Interviewer: The target is a DUF4440 domain-containing protein from Actinomycetes: MADSDELLALEHDGWQALCRGTGAAHYGRLMTDDGLMVLAHGLVLDRAAVVASLDQAPPWDTYQIHDERLVEGVPGATALVYTARATRAGERPFVALMSSLYVRRDGELRLALYQQTPIPGDTDQGAGTHTRRCSFLPAR

The starting nanobody, numbered sequentially like the target, is: QLQLVESGGGLVQAGGSMRLSCAASGTISKLVMGWHRQAPGKQRELVAKILLDITLYDDSVKGRFTISRDNTKNTVYLQMNSLKVEDTAVYYCAAIGVFSTEPGYWGQGTQVTVSS

In silico complex, binder last:
Amino acid sequence: MADSDELLALEHDGWQALCRGTGAAHYGRLMTDDGLMVLAHGLVLDRAAVVASLDQAPPWDTYQIHDERLVEGVPGATALVYTARATRAGERPFVALMSSLYVRRDGELRLALYQQTPIPGDTDQGAGTHTRRCSFLPAR
Amino acid sequence: QLQLVESGGGLVQAGGSMRLSCAASGTISKLVMGWHRQAPGKQRELVAKILLDITLYDDSVKGRFTISRDNTKNTVYLQMNSLKVEDTAVYYCAAIGVFSTEPGYWGQGTQVTVSS
């Protein structure tokens, strides 16, 4: 059974890939064949669509993860739920509740479902906790 | 800054067809493109949106309207068939980033009037 630290590390790896502009490659490897992203703007993307839409997408400048909680109780599948905040120059902050469902395939954790529930307005109350600056250096 | 310019609106009789175009000043292939409309005295509402080949339609237009795009021309289209008087509105083109929650860019709108 995956623990909270393991899933949180995977979520950080994904956000860092979005900061570096390598999100298409990252999620192309991480997502299951039948995996889906349910995005805040209301569209549902399969793995191929995620890869195509993230190719050369503008990178994030900063992100935060906070209030993470683990959801268990289904053998072979574990989810991490958390609040994300991301910023990029010239844009309002992205703020959403995130749900990431992981399954094991051939001993490796793979992303089966990725859901964003948008949070209206300035509701970020996690200042000073898990704030991370995006980096161009190998930081992990 | 991305600019969006709608065209193709006008007067049409109920049951008729019309195609709207939205010309963008830059690349739209990575954006969620959409059409919204605002009838007199009502709030602006979503009509349709598209990212890649993935589309979403408001129930009131499903089966009658088709959103499409031509990325080589940076243009989005709304084909409107079987028009009803209730479709009378100003139609706006909008663009939103893939991981954004709100449209960041709007056109000025084009009037569509459906007469009985």

Designer: All the structures and binding outcomes here come from computation, and none is measured.

Interviewer: The first candidate is T101->I in the binder's CDR3, where threonine rests against target F94. What happens?

Designer: It is expected to enhance affinity and is carried forward. Isoleucine keeps F94 and also reaches target P118, probably because it adds nonpolar surface while retaining threonine's branch near the backbone.

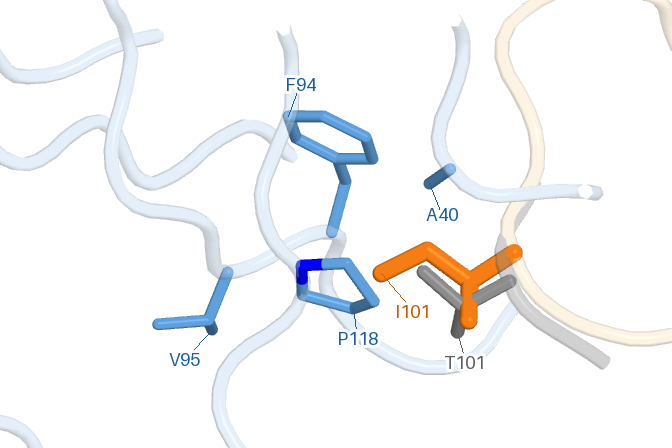
T101->I beside target F94 and P118, with the old side chain gray, the new one orange and target residues blue. The close-ups each come from a single predicted structure, whose polar contacts are dashed; some don't hold up in repeat predictions, and the text doesn't count them.

Interviewer: In CDR2, L51 touches target L43, L45 and S53. How does L51->G fare?

Designer: It is computed to be strongly unfavorable, and no reliable binding arrangement emerges. Removing the side chain likely leaves the target's two strand leucines uncovered.

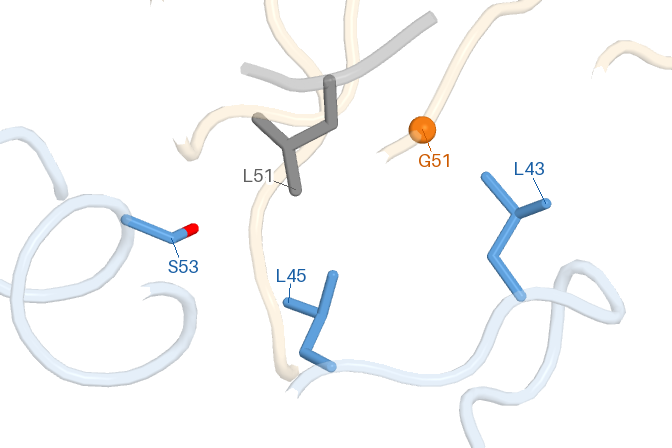
L51->G with target L43, L45 and S53.

Interviewer: What about S100->I in CDR3? The serine hydrogen-bonds to target R88 and E91.

Designer: That is predicted to destabilize the complex greatly. Isoleucine meets target W60 but loses both hydrogen bonds, which suggests these charged loop residues need a polar partner.

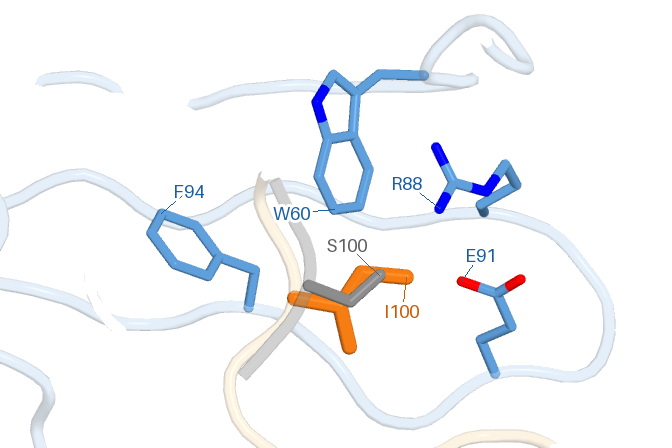
S100->I among target W60, R88 and E91.

Interviewer: Binder I101 lies against target F94 and P118. What does I101->L do?

Designer: It is expected to reduce affinity sharply. Leucine touches the same pair, but binder F99 loses target L18. Moving the branch point may disturb how CDR3 sits, though the contacts hardly explain so large an effect.

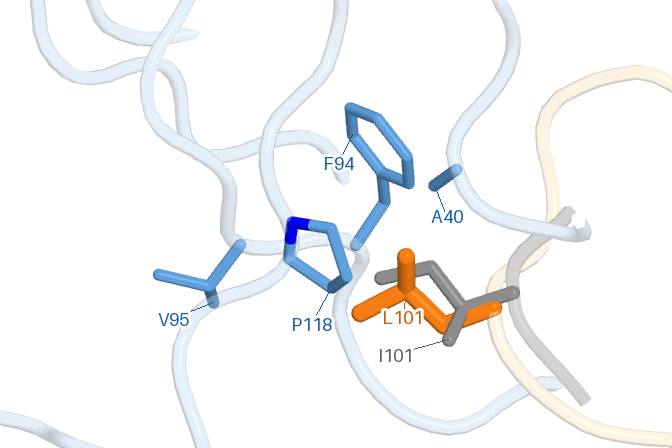
I101->L next to target F94 and P118.

Interviewer: V98 in CDR3 touches target S53, and its backbone hydrogen-bonds to target H41. And with V98->Q?

Designer: The replacement is computed to be unfavorable. Glutamine gives up both contacts and makes a backbone hydrogen bond to target R88, so the longer polar side chain may shift the loop.

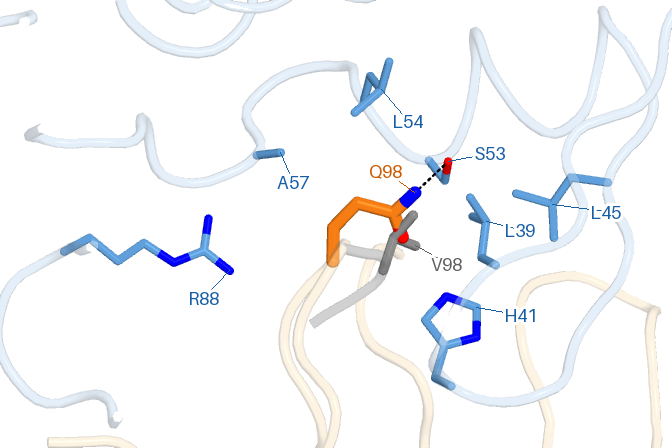
V98->Q with target H41, S53 and R88.

Interviewer: Its neighbor F99 sits among target L18, M37, L39, L54 and Y114. How does F99->V compare?

Designer: It is predicted to destabilize the complex severely, leaving the binder's placement uncertain. Valine is presumably too small to fill the hydrophobic pocket that the ring occupies.

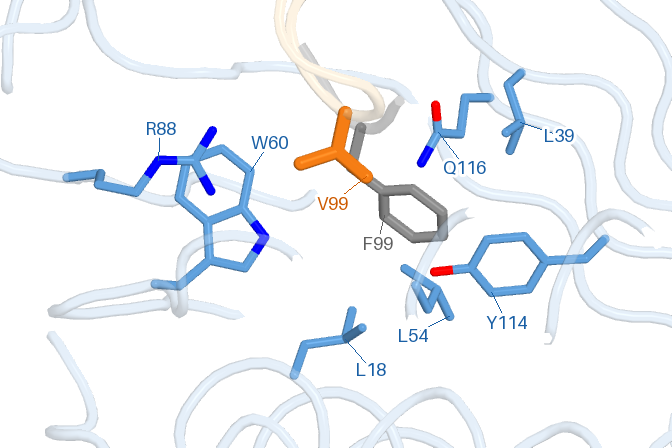
F99->V amid target L18, L39, L54 and Y114.

Interviewer: Back at binder L51, against target L43, L45 and S53, what comes of L51->F?

Designer: It is computed to be highly unfavorable, with no dependable structure to read contacts from. Since glycine also fares badly, this patch seems to need leucine's size and shape as well as its hydrophobicity.

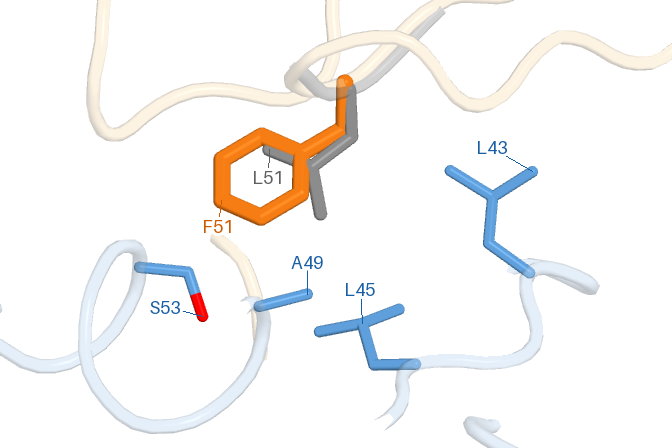
L51->F laid onto the earlier design's pose, near target L43, L45 and S53.

Interviewer: In CDR1, K30 forms a salt bridge with target D55 and hydrogen-bonds to its backbone. What about K30->R?

Designer: That is expected to reduce affinity. Arginine still touches D55 and bonds to its backbone, but the salt bridge disappears. Its broader charged group may fit this loop less comfortably.

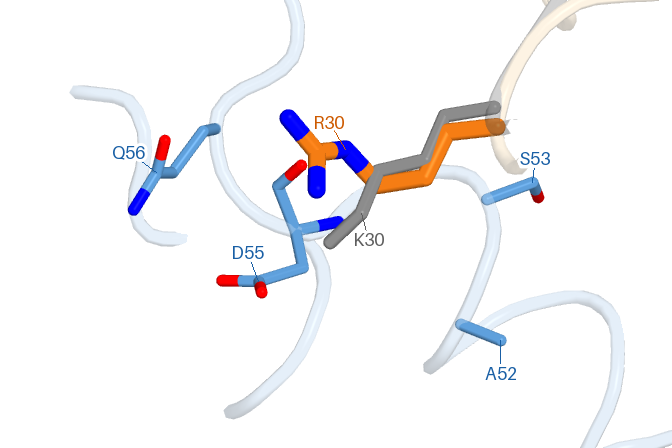
K30->R beside target D55 and Q56.

Interviewer: L52 in CDR2 leans on A49 and A52 of a target helix. How does L52->W turn out?

Designer: It is predicted to destabilize the complex. Tryptophan keeps both alanines, and binder K30 gains target Q56. However, binder V32, I54 and F99 lose target H41, L45 and L18, respectively, as though the bulky ring tilts the nanobody.

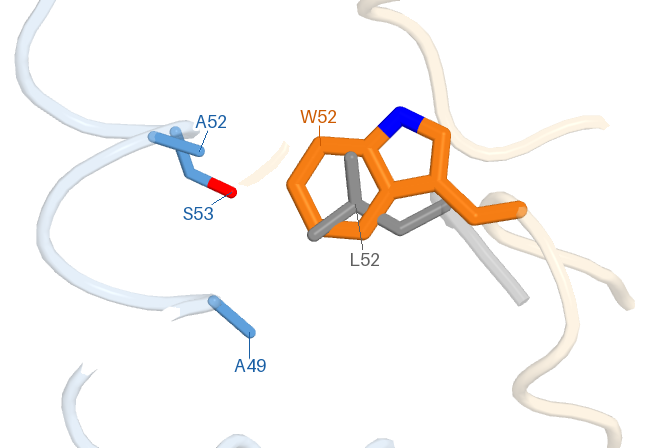
L52->W against target A49 and A52.

Interviewer: I96 in CDR3 only grazes target H41. What follows from I96->Q?

Designer: It is computed to be favorable, so it joins I101 in the best design so far. Glutamine also just brushes H41, while binder V98 gains target L54. The benefit may come indirectly through loop shape, since the local contact doesn't explain it.

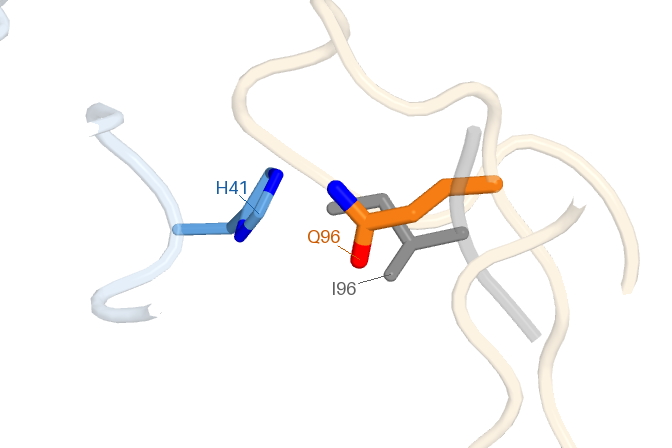
I96->Q near target H41.

Interviewer: And L56->N in CDR2, where leucine contacts target G42?

Designer: Predicted affinity is essentially unchanged, and leucine stays. Asparagine makes only faint contact with target G42 and L43, and binder V98 loses target L54. This position seems to contribute little.

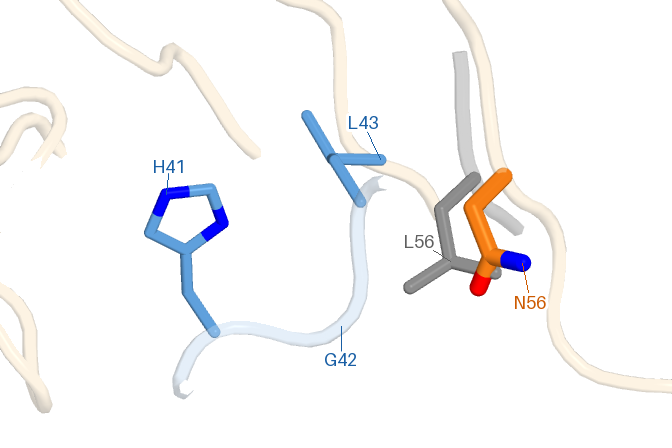
L56->N alongside target G42 and L43.

Interviewer: Binder K30 now bonds to the backbone of target A52, touches S53 and forms a salt bridge with D55. What does K30->N give?

Designer: It is expected to enhance affinity and becomes part of the best design so far. Asparagine keeps S53 and hydrogen-bonds to the D55 backbone. A short polar side chain apparently suits this spot better than a long charged one, even without the salt bridge.

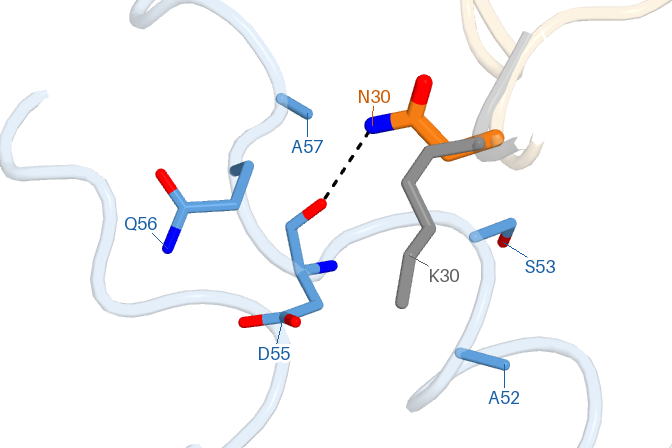
K30->N with target A52, S53 and D55.

Interviewer: Binder V98 has its backbone bond to target H41 and nestles against S53 and L54. What about V98->H?

Designer: It is computed to be unfavorable. Histidine touches target L39, S53 and L54 and hydrogen-bonds to S53, but the H41 bond goes. Binder N30 gains a bond to the target's Q56 backbone, and binder F99 trades target L54 for W15 and W60. The new contacts probably don't repay that rearrangement.

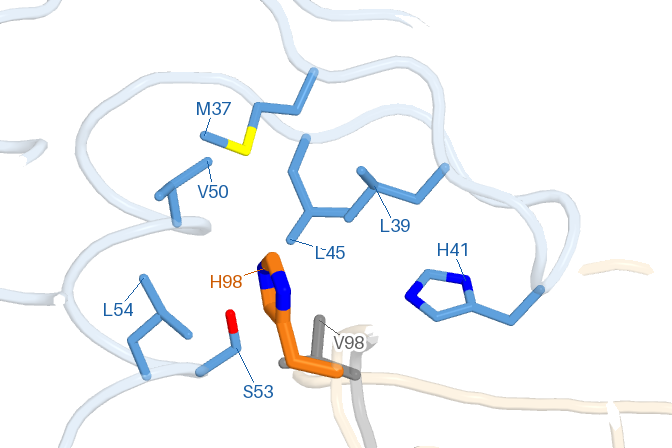
V98->H among target L39, H41, S53 and L54.

Interviewer: How does I101->K fare, where the binder's isoleucine covers target F94 and P118?

Designer: It is expected to reduce affinity. Lysine keeps F94 and bonds to the backbone of target I119, but loses P118, while binder S100 loses its bond to target E91. A flexible charged chain likely covers this nonpolar patch less well.

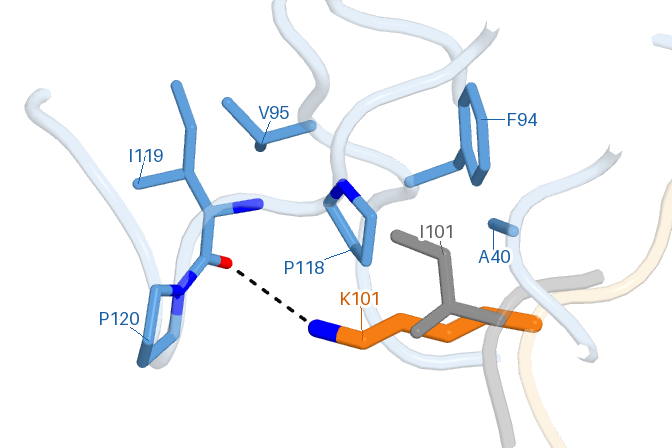
I101->K near target F94, P118 and I119.

Interviewer: Binder S100 hydrogen-bonds to target R88 and E91. What happens with S100->N?

Designer: The replacement is computed to be about neutral, so serine remains. Asparagine bonds only to E91. Set against the isoleucine candidate, this suggests that a small polar group keeping part of the bonding is enough.

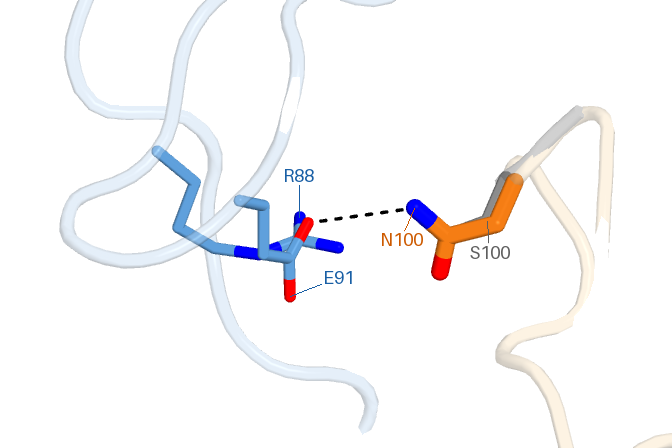
S100->N beside target R88 and E91.

Interviewer: K49 in CDR2 bonds to the backbone of target H41 and lies along L43. And K49->F?

Designer: It is predicted to destabilize the complex substantially. The ring touches H41, but the hydrogen bond and the L43 contact vanish, and binder F99 loses target L54. The target's backbone probably needs a donor here, which phenylalanine's side chain lacks.

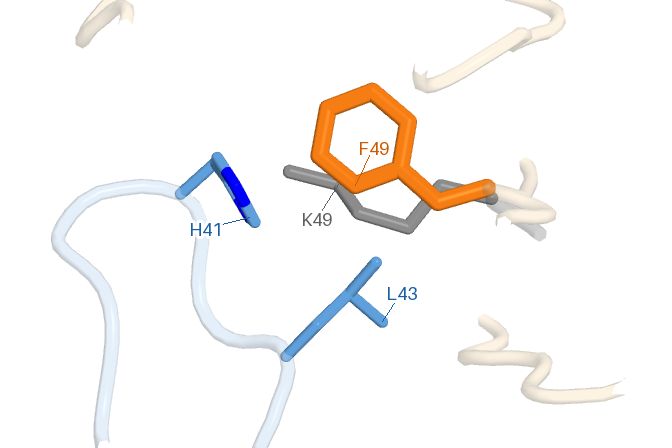
K49->F with target H41 and L43.

Interviewer: I54, also in CDR2, covers target L43 and L45. What does I54->A do?

Designer: It is expected to reduce affinity greatly. Alanine only skims target L43, V44 and L45, and seems too short to bury that hydrophobic strand.

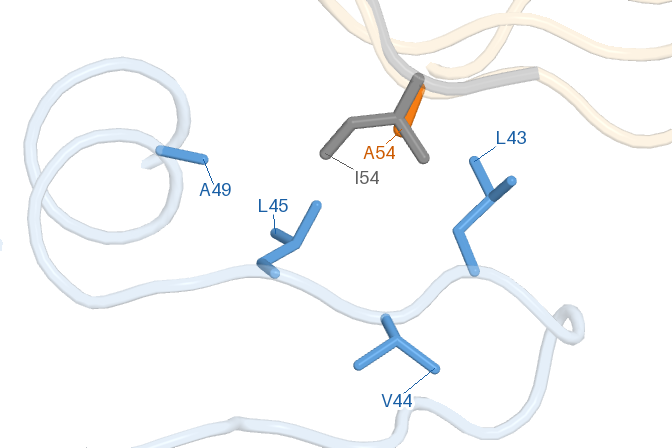
I54->A facing target L43, V44 and L45.

Interviewer: With binder Q96 and N30 in place, how does V98->Q compare? Valine here bonds through its backbone to target H41 and touches S53 and L54.

Designer: In this setting it is computed to be strongly unfavorable. Glutamine keeps the H41 bond and hydrogen-bonds to S53, but leaves L54. Binder N30 gains a bond to the target's Q56 backbone, binder F99 swaps target M37 for W60, and binder S100 loses target R88. As before, a larger polar residue appears to unsettle CDR3.

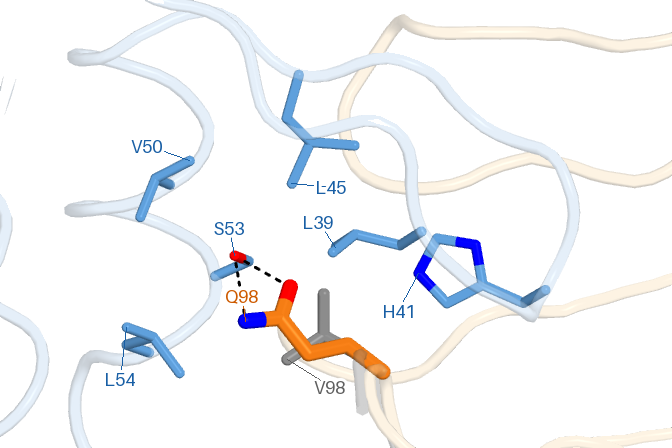
V98->Q near target H41, S53 and L54.

Interviewer: Which design comes out best overall?

Designer: The one combining T101->I, I96->Q and K30->N. It is expected to enhance affinity greatly over the start, and its interface is predicted with confidence: QLQLVESGGGLVQAGGSMRLSCAASGTISNLVMGWHRQAPGKQRELVAKILLDITLYDDSVKGRFTISRDNTKNTVYLQMNSLKVEDTAVYYCAAQGVFSIEPGYWGQGTQVTVSS

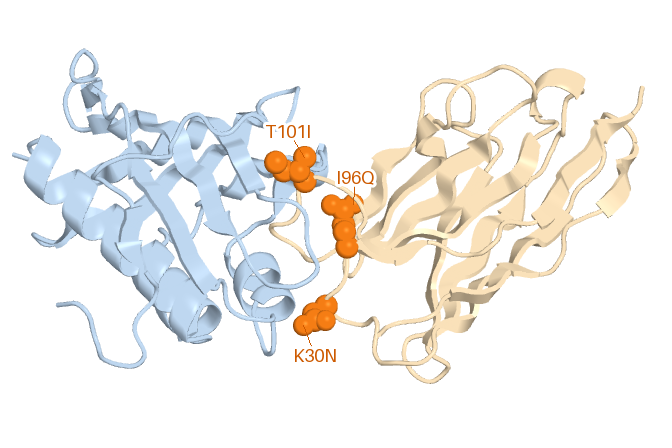
The whole final complex, with the target pale blue, the binder pale orange and side chains that differ from the start as orange spheres.

Interviewer: So what does this target want from a binder?

Designer: The predictions favor closely fitted hydrophobic side chains. In CDR3, that means F99 in the pocket of target L18, M37, L39, L54 and Y114, a compact V98 beside it, and I101 over target F94 and P118. In CDR2, L51 and I54 cover target L43 and L45, while L52 meets the target helix.

Around them, the predictions favor polar residues: binder K49 bonding to the target's H41 backbone, a short N30 bonding to the target's D55 backbone, serine or asparagine at binder position 100 facing target E91, and binder Q96 at the fringe.

They argue against shrinking binder positions 51, 54 or 99, enlarging 51, 52 or 98, and putting nonpolar side chains at 49 or 100. Even look-alike replacements, leucine for isoleucine at 101 or arginine for lysine at 30, are expected to reduce affinity.